Mutations in an antibody Fv against peptidyl-prolyl cis-trans isomerase C

Target, peptidyl-prolyl cis-trans isomerase C: MASKVRASHILVKTEAEAKAVLGNLRAGDDFATVAKKFSTCPSGKKGGDLGWFGKGMMVKEFEDAAFKAKVGEIVGPVKTKFGYHLIKVTETK

Starting Fv, with heavy (HC) and light (LC) chains each numbered sequentially: VH: EVTLKESGPALVKPTQTLTLTCTFSGFSDDVFSTLVGWIRQPPGKALEWLANIYYDDRKDYNPSLKNRLTISKDTSKNQVVLTMTNMDPVDTATYYCARLIFFYGFVWGQGTMVTVSS VL: DIQMTQSPSSLSASVGDRVTITCLASEDVYEVVAWYQQKPGKAPKLLIYAADILKSGVPSRFSGSGSGTDYTLTISSLQPEDFATYYCQQYYDLPWTFGGGTKVEIK

A model of the two together, with the target as the first chain:
Amino acid sequence: MASKVRASHILVKTEAEAKAVLGNLRAGDDFATVAKKFSTCPSGKKGGDLGWFGKGMMVKEFEDAAFKAKVGEIVGPVKTKFGYHLIKVTETK
Amino acid sequence: EVTLKESGPALVKPTQTLTLTCTFSGFSDDVFSTLVGWIRQPPGKALEWLANIYYDDRKDYNPSLKNRLTISKDTSKNQVVLTMTNMDPVDTATYYCARLIFFYGFVWGQGTMVTVSS
Amino acid sequence: DIQMTQSPSSLSASVGDRVTITCLASEDVYEVVAWYQQKPGKAPKLLIYAADILKSGVPSRFSGSGSGTDYTLTISSLQPEDFATYYCQQYYDLPWTFGGGTKVEIK
Repeated sequence: MASKVRASHILVKTEAEAKAVLGNLRAGDDFATVAKKFSTCPSGKKGGDLGWFGKGMMVKEFEDAAFKAKVGEIVGPVKTKFGYHLIKVTETK
Repeated sequence: EVTLKESGPALVKPTQTLTLTCTFSGFSDDVFSTLVGWIRQPPGKALEWLANIYYDDRKDYNPSLKNRLTISKDTSKNQVVLTMTNMDPVDTATYYCARLIFFYGFVWGQGTMVTVSS
Repeated sequence: DIQMTQSPSSLSASVGDRVTITCLASEDVYEVVAWYQQKPGKAPKLLIYAADILKSGVPSRFSGSGSGTDYTLTISSLQPEDFATYYCQQYYDLPWTFGGGTKVEIK
């Protein structure tokens, strides 16, 4: 079981926006490019990369999705108190 | 936007137990769904991490102070509480609480100065 | 424990100068680094987190960079309100550890 993950995300305000963004990603758009365009999180300026985090550092819903996901998998929309997330785990350790 | 405020005694005698409270206020936000920690800074010296409490009530303590520290939360009062036993003059410091929202970084309280002397 | 060795411990600079402050971690911290500004009698104020993400509301003259063990805070054009002490912090592993600080003084 991984103790730390590195993930990218795209944060949007509504579920409708998240589903639209997920459509872009499933059509083959680059995750980092879509994050720069649509994400409301400051990490969007860096293509959505959040860097490494361990258990307890994130809100529960995000943590559960990120630690469960396969590397390279896009998961979401994940609802948190911040909005709706599309998450891509890029590394584990 | 959540704000944090530390409260507790300004003066503590050696050997006494210090109790500090971090009170959260601001927009409607579940403060206990994220990580809250305590950090201290002796006058003119570096910052030292003390303890964390997590959304799932796990706790971590600075190993150099582990036997002296207890952290807990009181969700009915929107508070996180730190106790530190057997206070000594070297523990004189400003004590801060801080909250990590990983997407947006750390938010710190204004700090509370605690002097330990006879 | 991961030690953060910050340099310089102090520097003198003029308004308009480019200021560079460095932190060396004793082992890889994977860009999980924060930078703070602290003025006398005040709490530390977050400037940068995740090595290079600017905290909302912080002026764009502040920037962070680095990877592995080497991290840098840069102030591109020093302003009068920037005279303060600056700290780095790794929050990759516990215990979280801070640099010793860099006092930026007016020349």

All structures are computed models of the Fv with its target, and all binding outcomes are predicted from them rather than measured.

(1) Methionine in place of HC Phe103 sharply lowers predicted affinity relative to the starting design, the first baseline. This CDR-H3 phenylalanine sits among target His9, Leu50, Met58, Phe62, Phe82 and His85, whereas the mutant cannot be placed reliably on the target. A flexible chain probably fills this largely hydrophobic pocket less well than a flat ring.

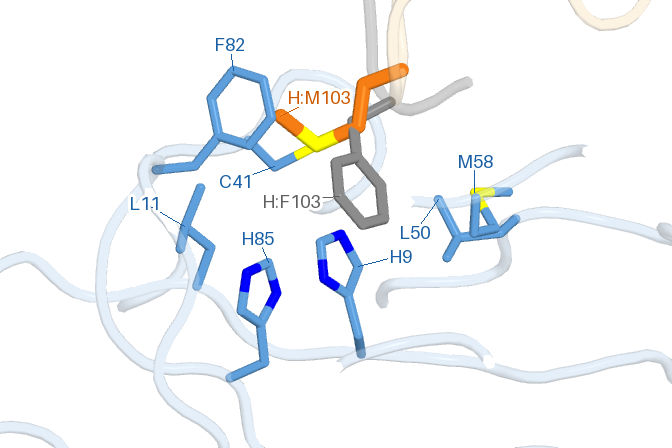
Methionine (orange) in place of HC Phe103 (gray), with target residues in blue, including His9, Leu50, Met58, Phe82 and His85. In every panel, a dashed line is a polar contact in that particular model; some don't hold up in repeat predictions, and the text doesn't count them.

(2) With methionine in place of HC Leu100, predicted affinity falls steeply. The CDR-H3 leucine only grazes target Met57, yet the mutant yields no dependable model of the complex. That slight contact does not explain so large a loss.

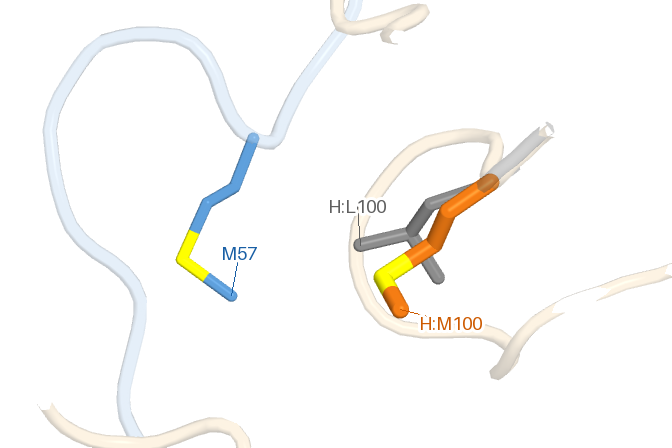
Methionine in place of HC Leu100, superposed on the baseline pose beside target Met57.

(3) Tyrosine in place of HC Phe102 makes a much poorer predicted binder. The CDR-H3 phenylalanine lies against target Leu50, Phe53, Met57 and Met58, and with tyrosine the binding mode becomes uncertain. The added hydroxyl may be costly to bury among these nonpolar side chains.

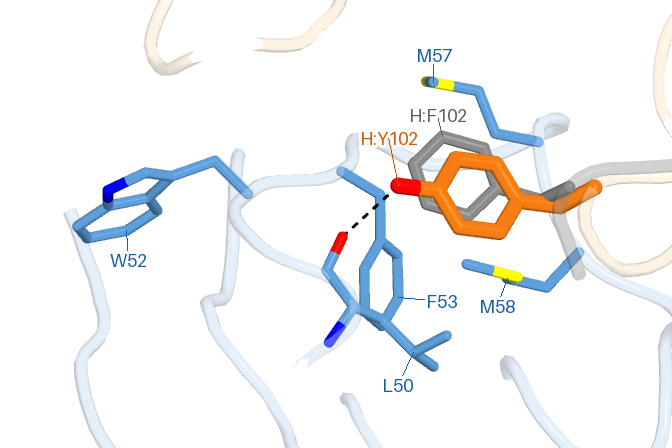
Tyrosine in place of HC Phe102, with target Leu50, Trp52, Phe53, Met57 and Met58.

(4) With glutamate in place of HC Ile101, predicted affinity rises greatly, and the mutant becomes the baseline. Both side chains rest against target Phe82 from CDR-H3, so the contacts alone do not account for the gain. One possibility is that the negative charge complements nearby target Lys81, which lies close to another positive residue, HC Arg99.

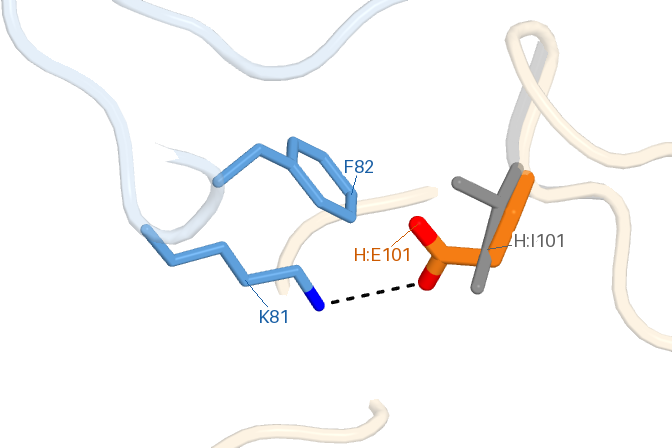
Glutamate in place of HC Ile101, with target Lys81 and Phe82.

(5) Asparagine in place of LC Val32 increases predicted affinity and is carried forward. In the baseline, this CDR-L1 valine has only marginal contact with target Trp52, while asparagine hydrogen-bonds to that residue's backbone. The new bond plausibly outweighs the accompanying loss of packing between LC Ile53 and target Ser43.

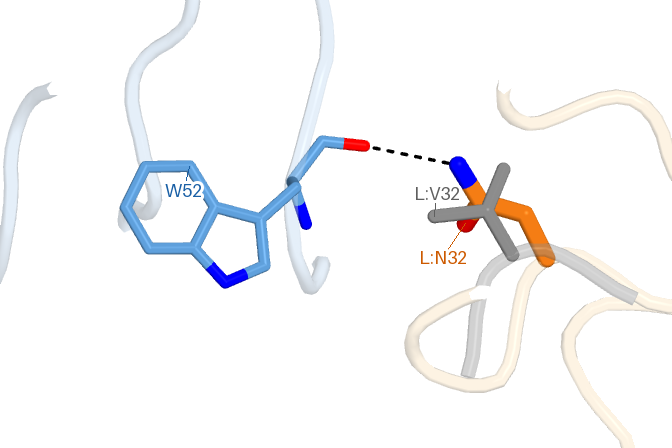
Asparagine in place of LC Val32, beside target Trp52.

(6) Glycine in place of HC Ser33 gives a poorer predicted binder, so serine stays. The CDR-H1 serine hydrogen-bonds to target Lys81, which glycine scarcely reaches. Neighboring HC Thr34 gains a hydrogen bond to the backbone of target Met57 and packing against Met57 and Met58, but these apparently do not make up for the lost bond or a more flexible loop.

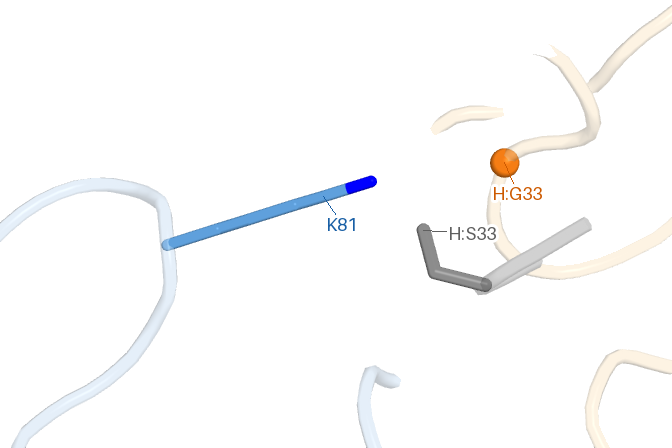
Glycine in place of HC Ser33 near target Lys81, with the earlier binder superposed on the new pose.

(7) With tryptophan in place of HC Leu100 and proline in place of HC Phe102, predicted affinity rises, and both mutations enter the baseline. Tryptophan keeps leucine's packing against target Met57 and adds a hydrogen bond to its backbone. Proline retains contact with target Met58, gives up Leu50, Phe53 and Met57, and gains Phe82. The extra bond or a stiffer CDR-H3 could each help, but this step does not separate the two mutations.

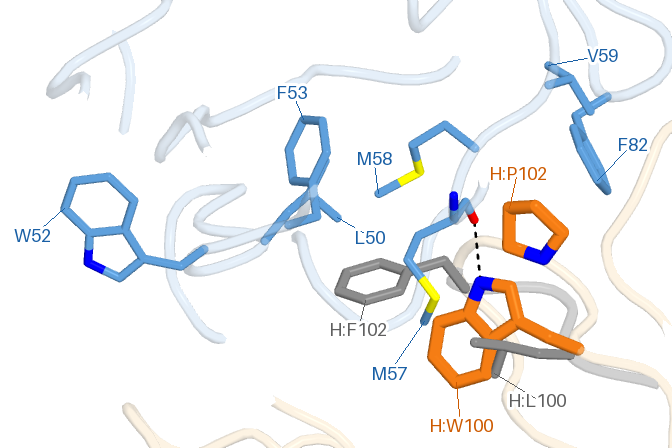
Tryptophan in place of HC Leu100 and proline in place of HC Phe102, with target residues including Leu50, Phe53, Met57, Met58 and Phe82.

(8) Phenylalanine in place of LC Tyr49 leaves predicted affinity essentially unchanged and is not adopted. This framework tyrosine merely brushes target Pro42, and phenylalanine has no consistent target contact. The hydroxyl appears to contribute little.

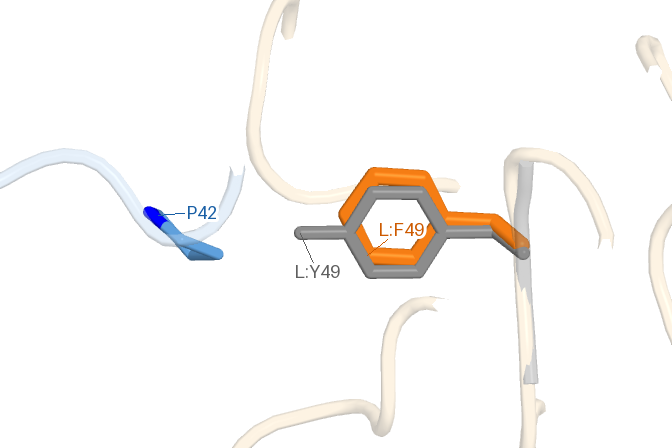
Phenylalanine in place of LC Tyr49, with target Pro42.

(9) With phenylalanine in place of LC Asn32, predicted affinity decreases sharply. In the current baseline, asparagine only lightly contacts target Trp52, without the hydrogen bond seen in step 5. Phenylalanine packs against target Gly51, Trp52 and Phe53, and LC Glu31 gains a salt bridge to target Lys46. These added contacts do not explain the loss, although a ring much bulkier than valine or asparagine may disturb how the Fv sits.

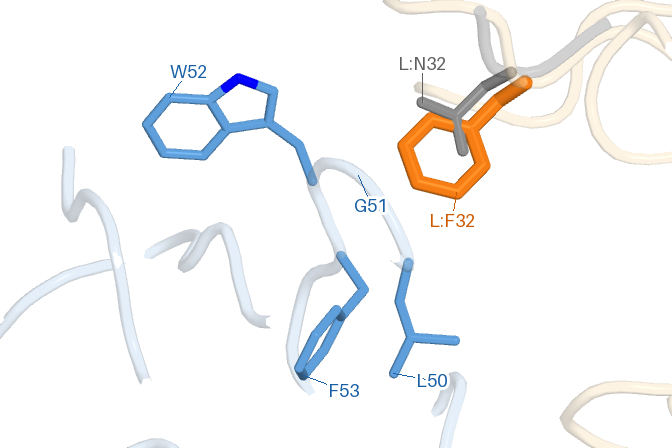
Phenylalanine in place of LC Asn32, with target Leu50, Gly51, Trp52 and Phe53.

(10) The variant with glutamine in place of HC Tyr55 and tryptophan in place of HC Arg58 is a far poorer predicted binder. In CDR-H2, tyrosine lies against target Gly56, Lys60 and Glu63 and hydrogen-bonds to Glu63, while arginine bonds to the backbone of target Lys55. Glutamine keeps only a faint contact with Lys60, and tryptophan finds no lasting partner. New packing of HC Asp29 against target Lys81 and LC Ile53 against target Ser43 seems not to compensate. Either mutation, or both, may be responsible.

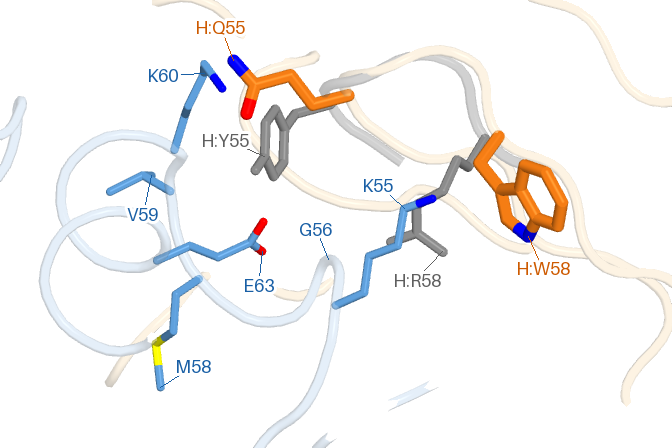
Glutamine in place of HC Tyr55 and tryptophan in place of HC Arg58, with target residues including Lys55, Gly56, Lys60 and Glu63.

(11) With tryptophan in place of HC Thr34 and valine in place of HC Pro102, predicted affinity falls far below the baseline. The CDR-H1 threonine skims target Val59 and Lys81, whereas tryptophan presses against Lys81 and Phe82. Valine keeps target Met58 but loses Phe82. The fall comes even though HC Arg99 no longer lies near the like charge of target Lys81. Crowding by tryptophan and loss of proline's rigidity are both possible causes.

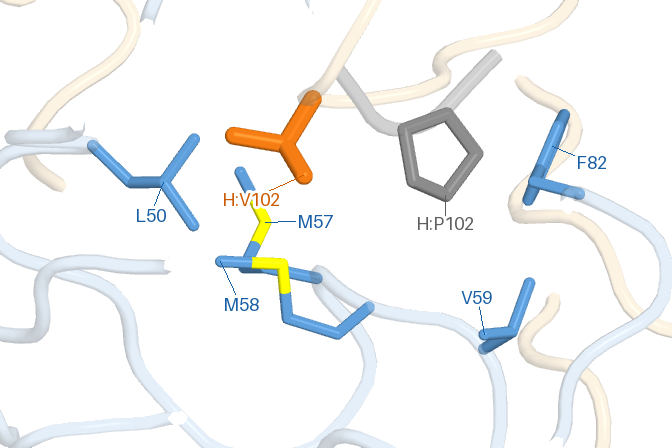
Valine in place of HC Pro102, with target Leu50, Met57, Met58, Val59 and Phe82.

(12) Glutamine in place of HC Pro102 causes a large decrease in predicted affinity. It preserves proline's contacts with target Met58 and Phe82 and adds Val59, while LC Ile53 regains target Ser43, so lost contacts are not the explanation. Together with step 3, this suggests that polar groups suit this nonpolar patch poorly. Proline's restraint on the loop may also matter.

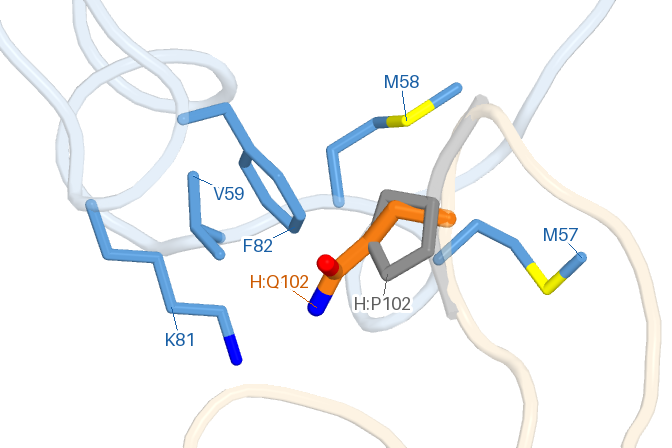
Glutamine in place of HC Pro102, with target Met57, Met58, Val59, Lys81 and Phe82.

(13) With phenylalanine in place of HC Tyr55, predicted affinity holds about level, and the baseline keeps tyrosine. The ring still meets target Lys60 and Glu63, but the Gly56 contact and the hydrogen bond to Glu63 disappear. That bond thus seems dispensable, which points to lost ring packing or the HC Arg58 mutation as the cause in step 10.

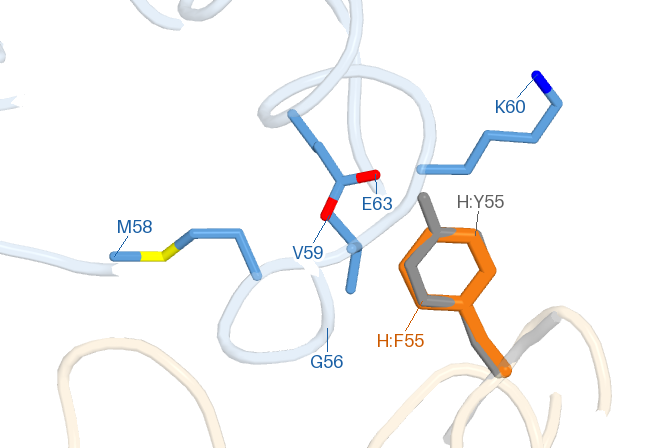
Phenylalanine in place of HC Tyr55, with target residues including Gly56, Lys60 and Glu63.

(14) Glycine in place of LC Tyr30 gives a comparable predicted binder and is not carried forward. The CDR-L1 tyrosine rests on target Trp52 and hydrogen-bonds to Lys93, whereas glycine makes only glancing contact with Gly51 and Trp52. Elsewhere, LC Asp52 stops packing against target Lys46. A new salt bridge from LC Glu31 to target Arg6, and contact between LC Ile53 and target Ser43, may offset these losses.

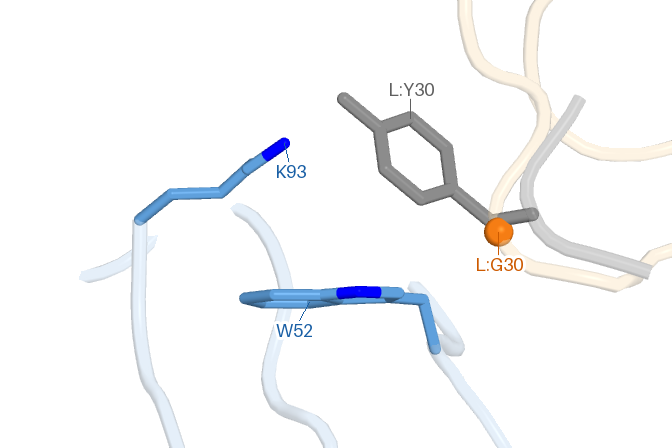
Glycine in place of LC Tyr30, with target Trp52 and Lys93.

(15) With methionine in place of LC Tyr49 and leucine in place of LC Tyr91, predicted affinity decreases. The tyrosines lightly touch target Pro42 and Met57, respectively, and neither replacement holds a steady target contact. Such small changes explain little. The framework ring at 49 or the CDR-L3 ring at 91 may help support the binding loops, but their effects are not separated.

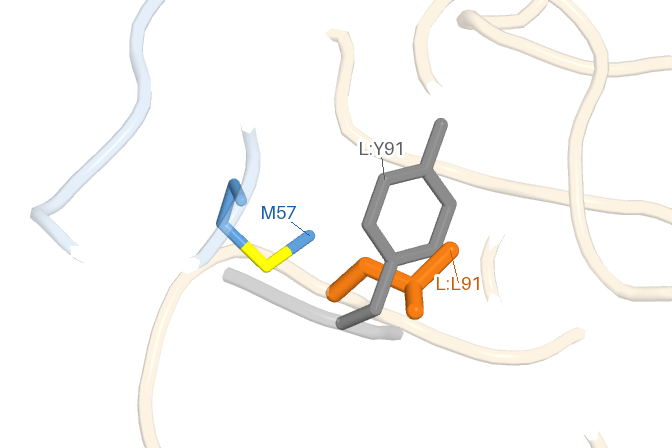
Leucine in place of LC Tyr91, with target Met57.

(16) Serine in place of HC Phe103 makes a much poorer predicted binder. The baseline ring is surrounded by target His9, Cys41, Leu50, Met58, Phe62, Phe82 and His85, and the mutant has no well-defined binding mode. A small polar side chain would leave this pocket mostly empty, consistent with the preference for a ring inferred in step 1.

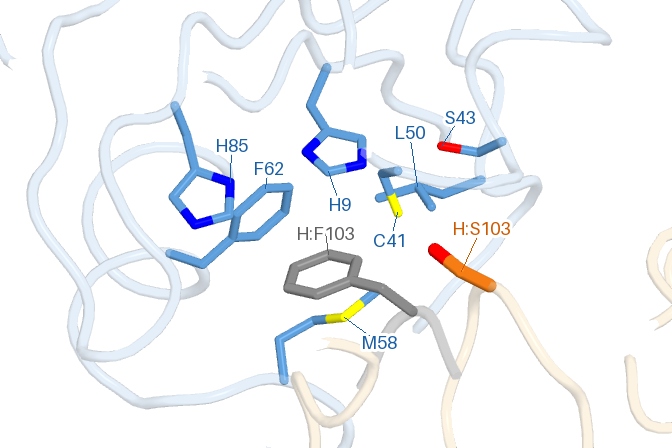
Serine in place of HC Phe103, with target residues including His9, Cys41, Leu50, Met58, Phe62 and His85.

The best design overall is the baseline from step 7, carrying HC Trp100, Glu101 and Pro102 and LC Asn32. It is a far better predicted binder than the starting Fv, and its interface is modeled with confidence.

Final Fv: VH: EVTLKESGPALVKPTQTLTLTCTFSGFSDDVFSTLVGWIRQPPGKALEWLANIYYDDRKDYNPSLKNRLTISKDTSKNQVVLTMTNMDPVDTATYYCARWEPFYGFVWGQGTMVTVSS VL: DIQMTQSPSSLSASVGDRVTITCLASEDVYENVAWYQQKPGKAPKLLIYAADILKSGVPSRFSGSGSGTDYTLTISSLQPEDFATYYCQQYYDLPWTFGGGTKVEIK

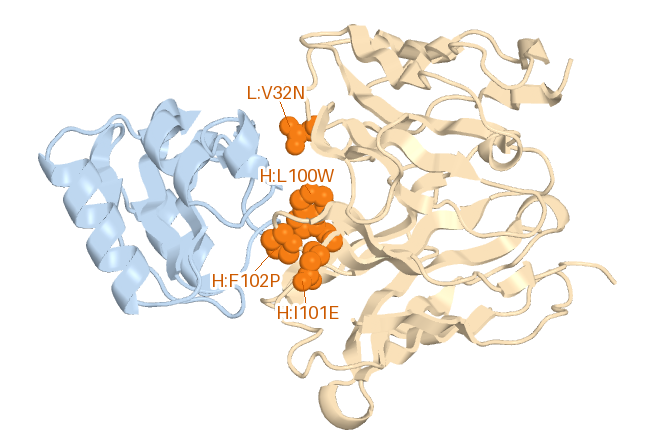
The final complex, with the target in pale blue, the Fv in pale orange and side chains that differ from the start as orange spheres.

The predictions favor an interface centered on CDR-H3, with phenylalanine at HC 103 filling the target's hydrophobic pocket. They prefer glutamate to isoleucine at HC 101, near target Lys81 and Phe82, and favor tryptophan at HC 100 paired with proline at HC 102 against target Met57, Met58 and Phe82. Around this core, they support a hydrogen-bonding serine at HC 33, a compact polar residue at LC 32, and an aromatic ring at HC 55 kept together with HC Arg58. Salt bridges from LC Asp52 and Asp93 to target Lys46 and Lys4, respectively, also appear in the model but are not tested directly.

The hydroxyls of HC Tyr55 and LC Tyr49 and the side chain of LC Tyr30 each appear dispensable. The predictions disfavor methionine or serine at HC 103, methionine at HC 100, polar side chains at HC 102 and a bulky ring at LC 32. They also disfavor pairing HC Trp34 with HC Val102, and removing the rings at LC 49 and 91 together. Additional contacts alone do not reliably raise predicted affinity for this target.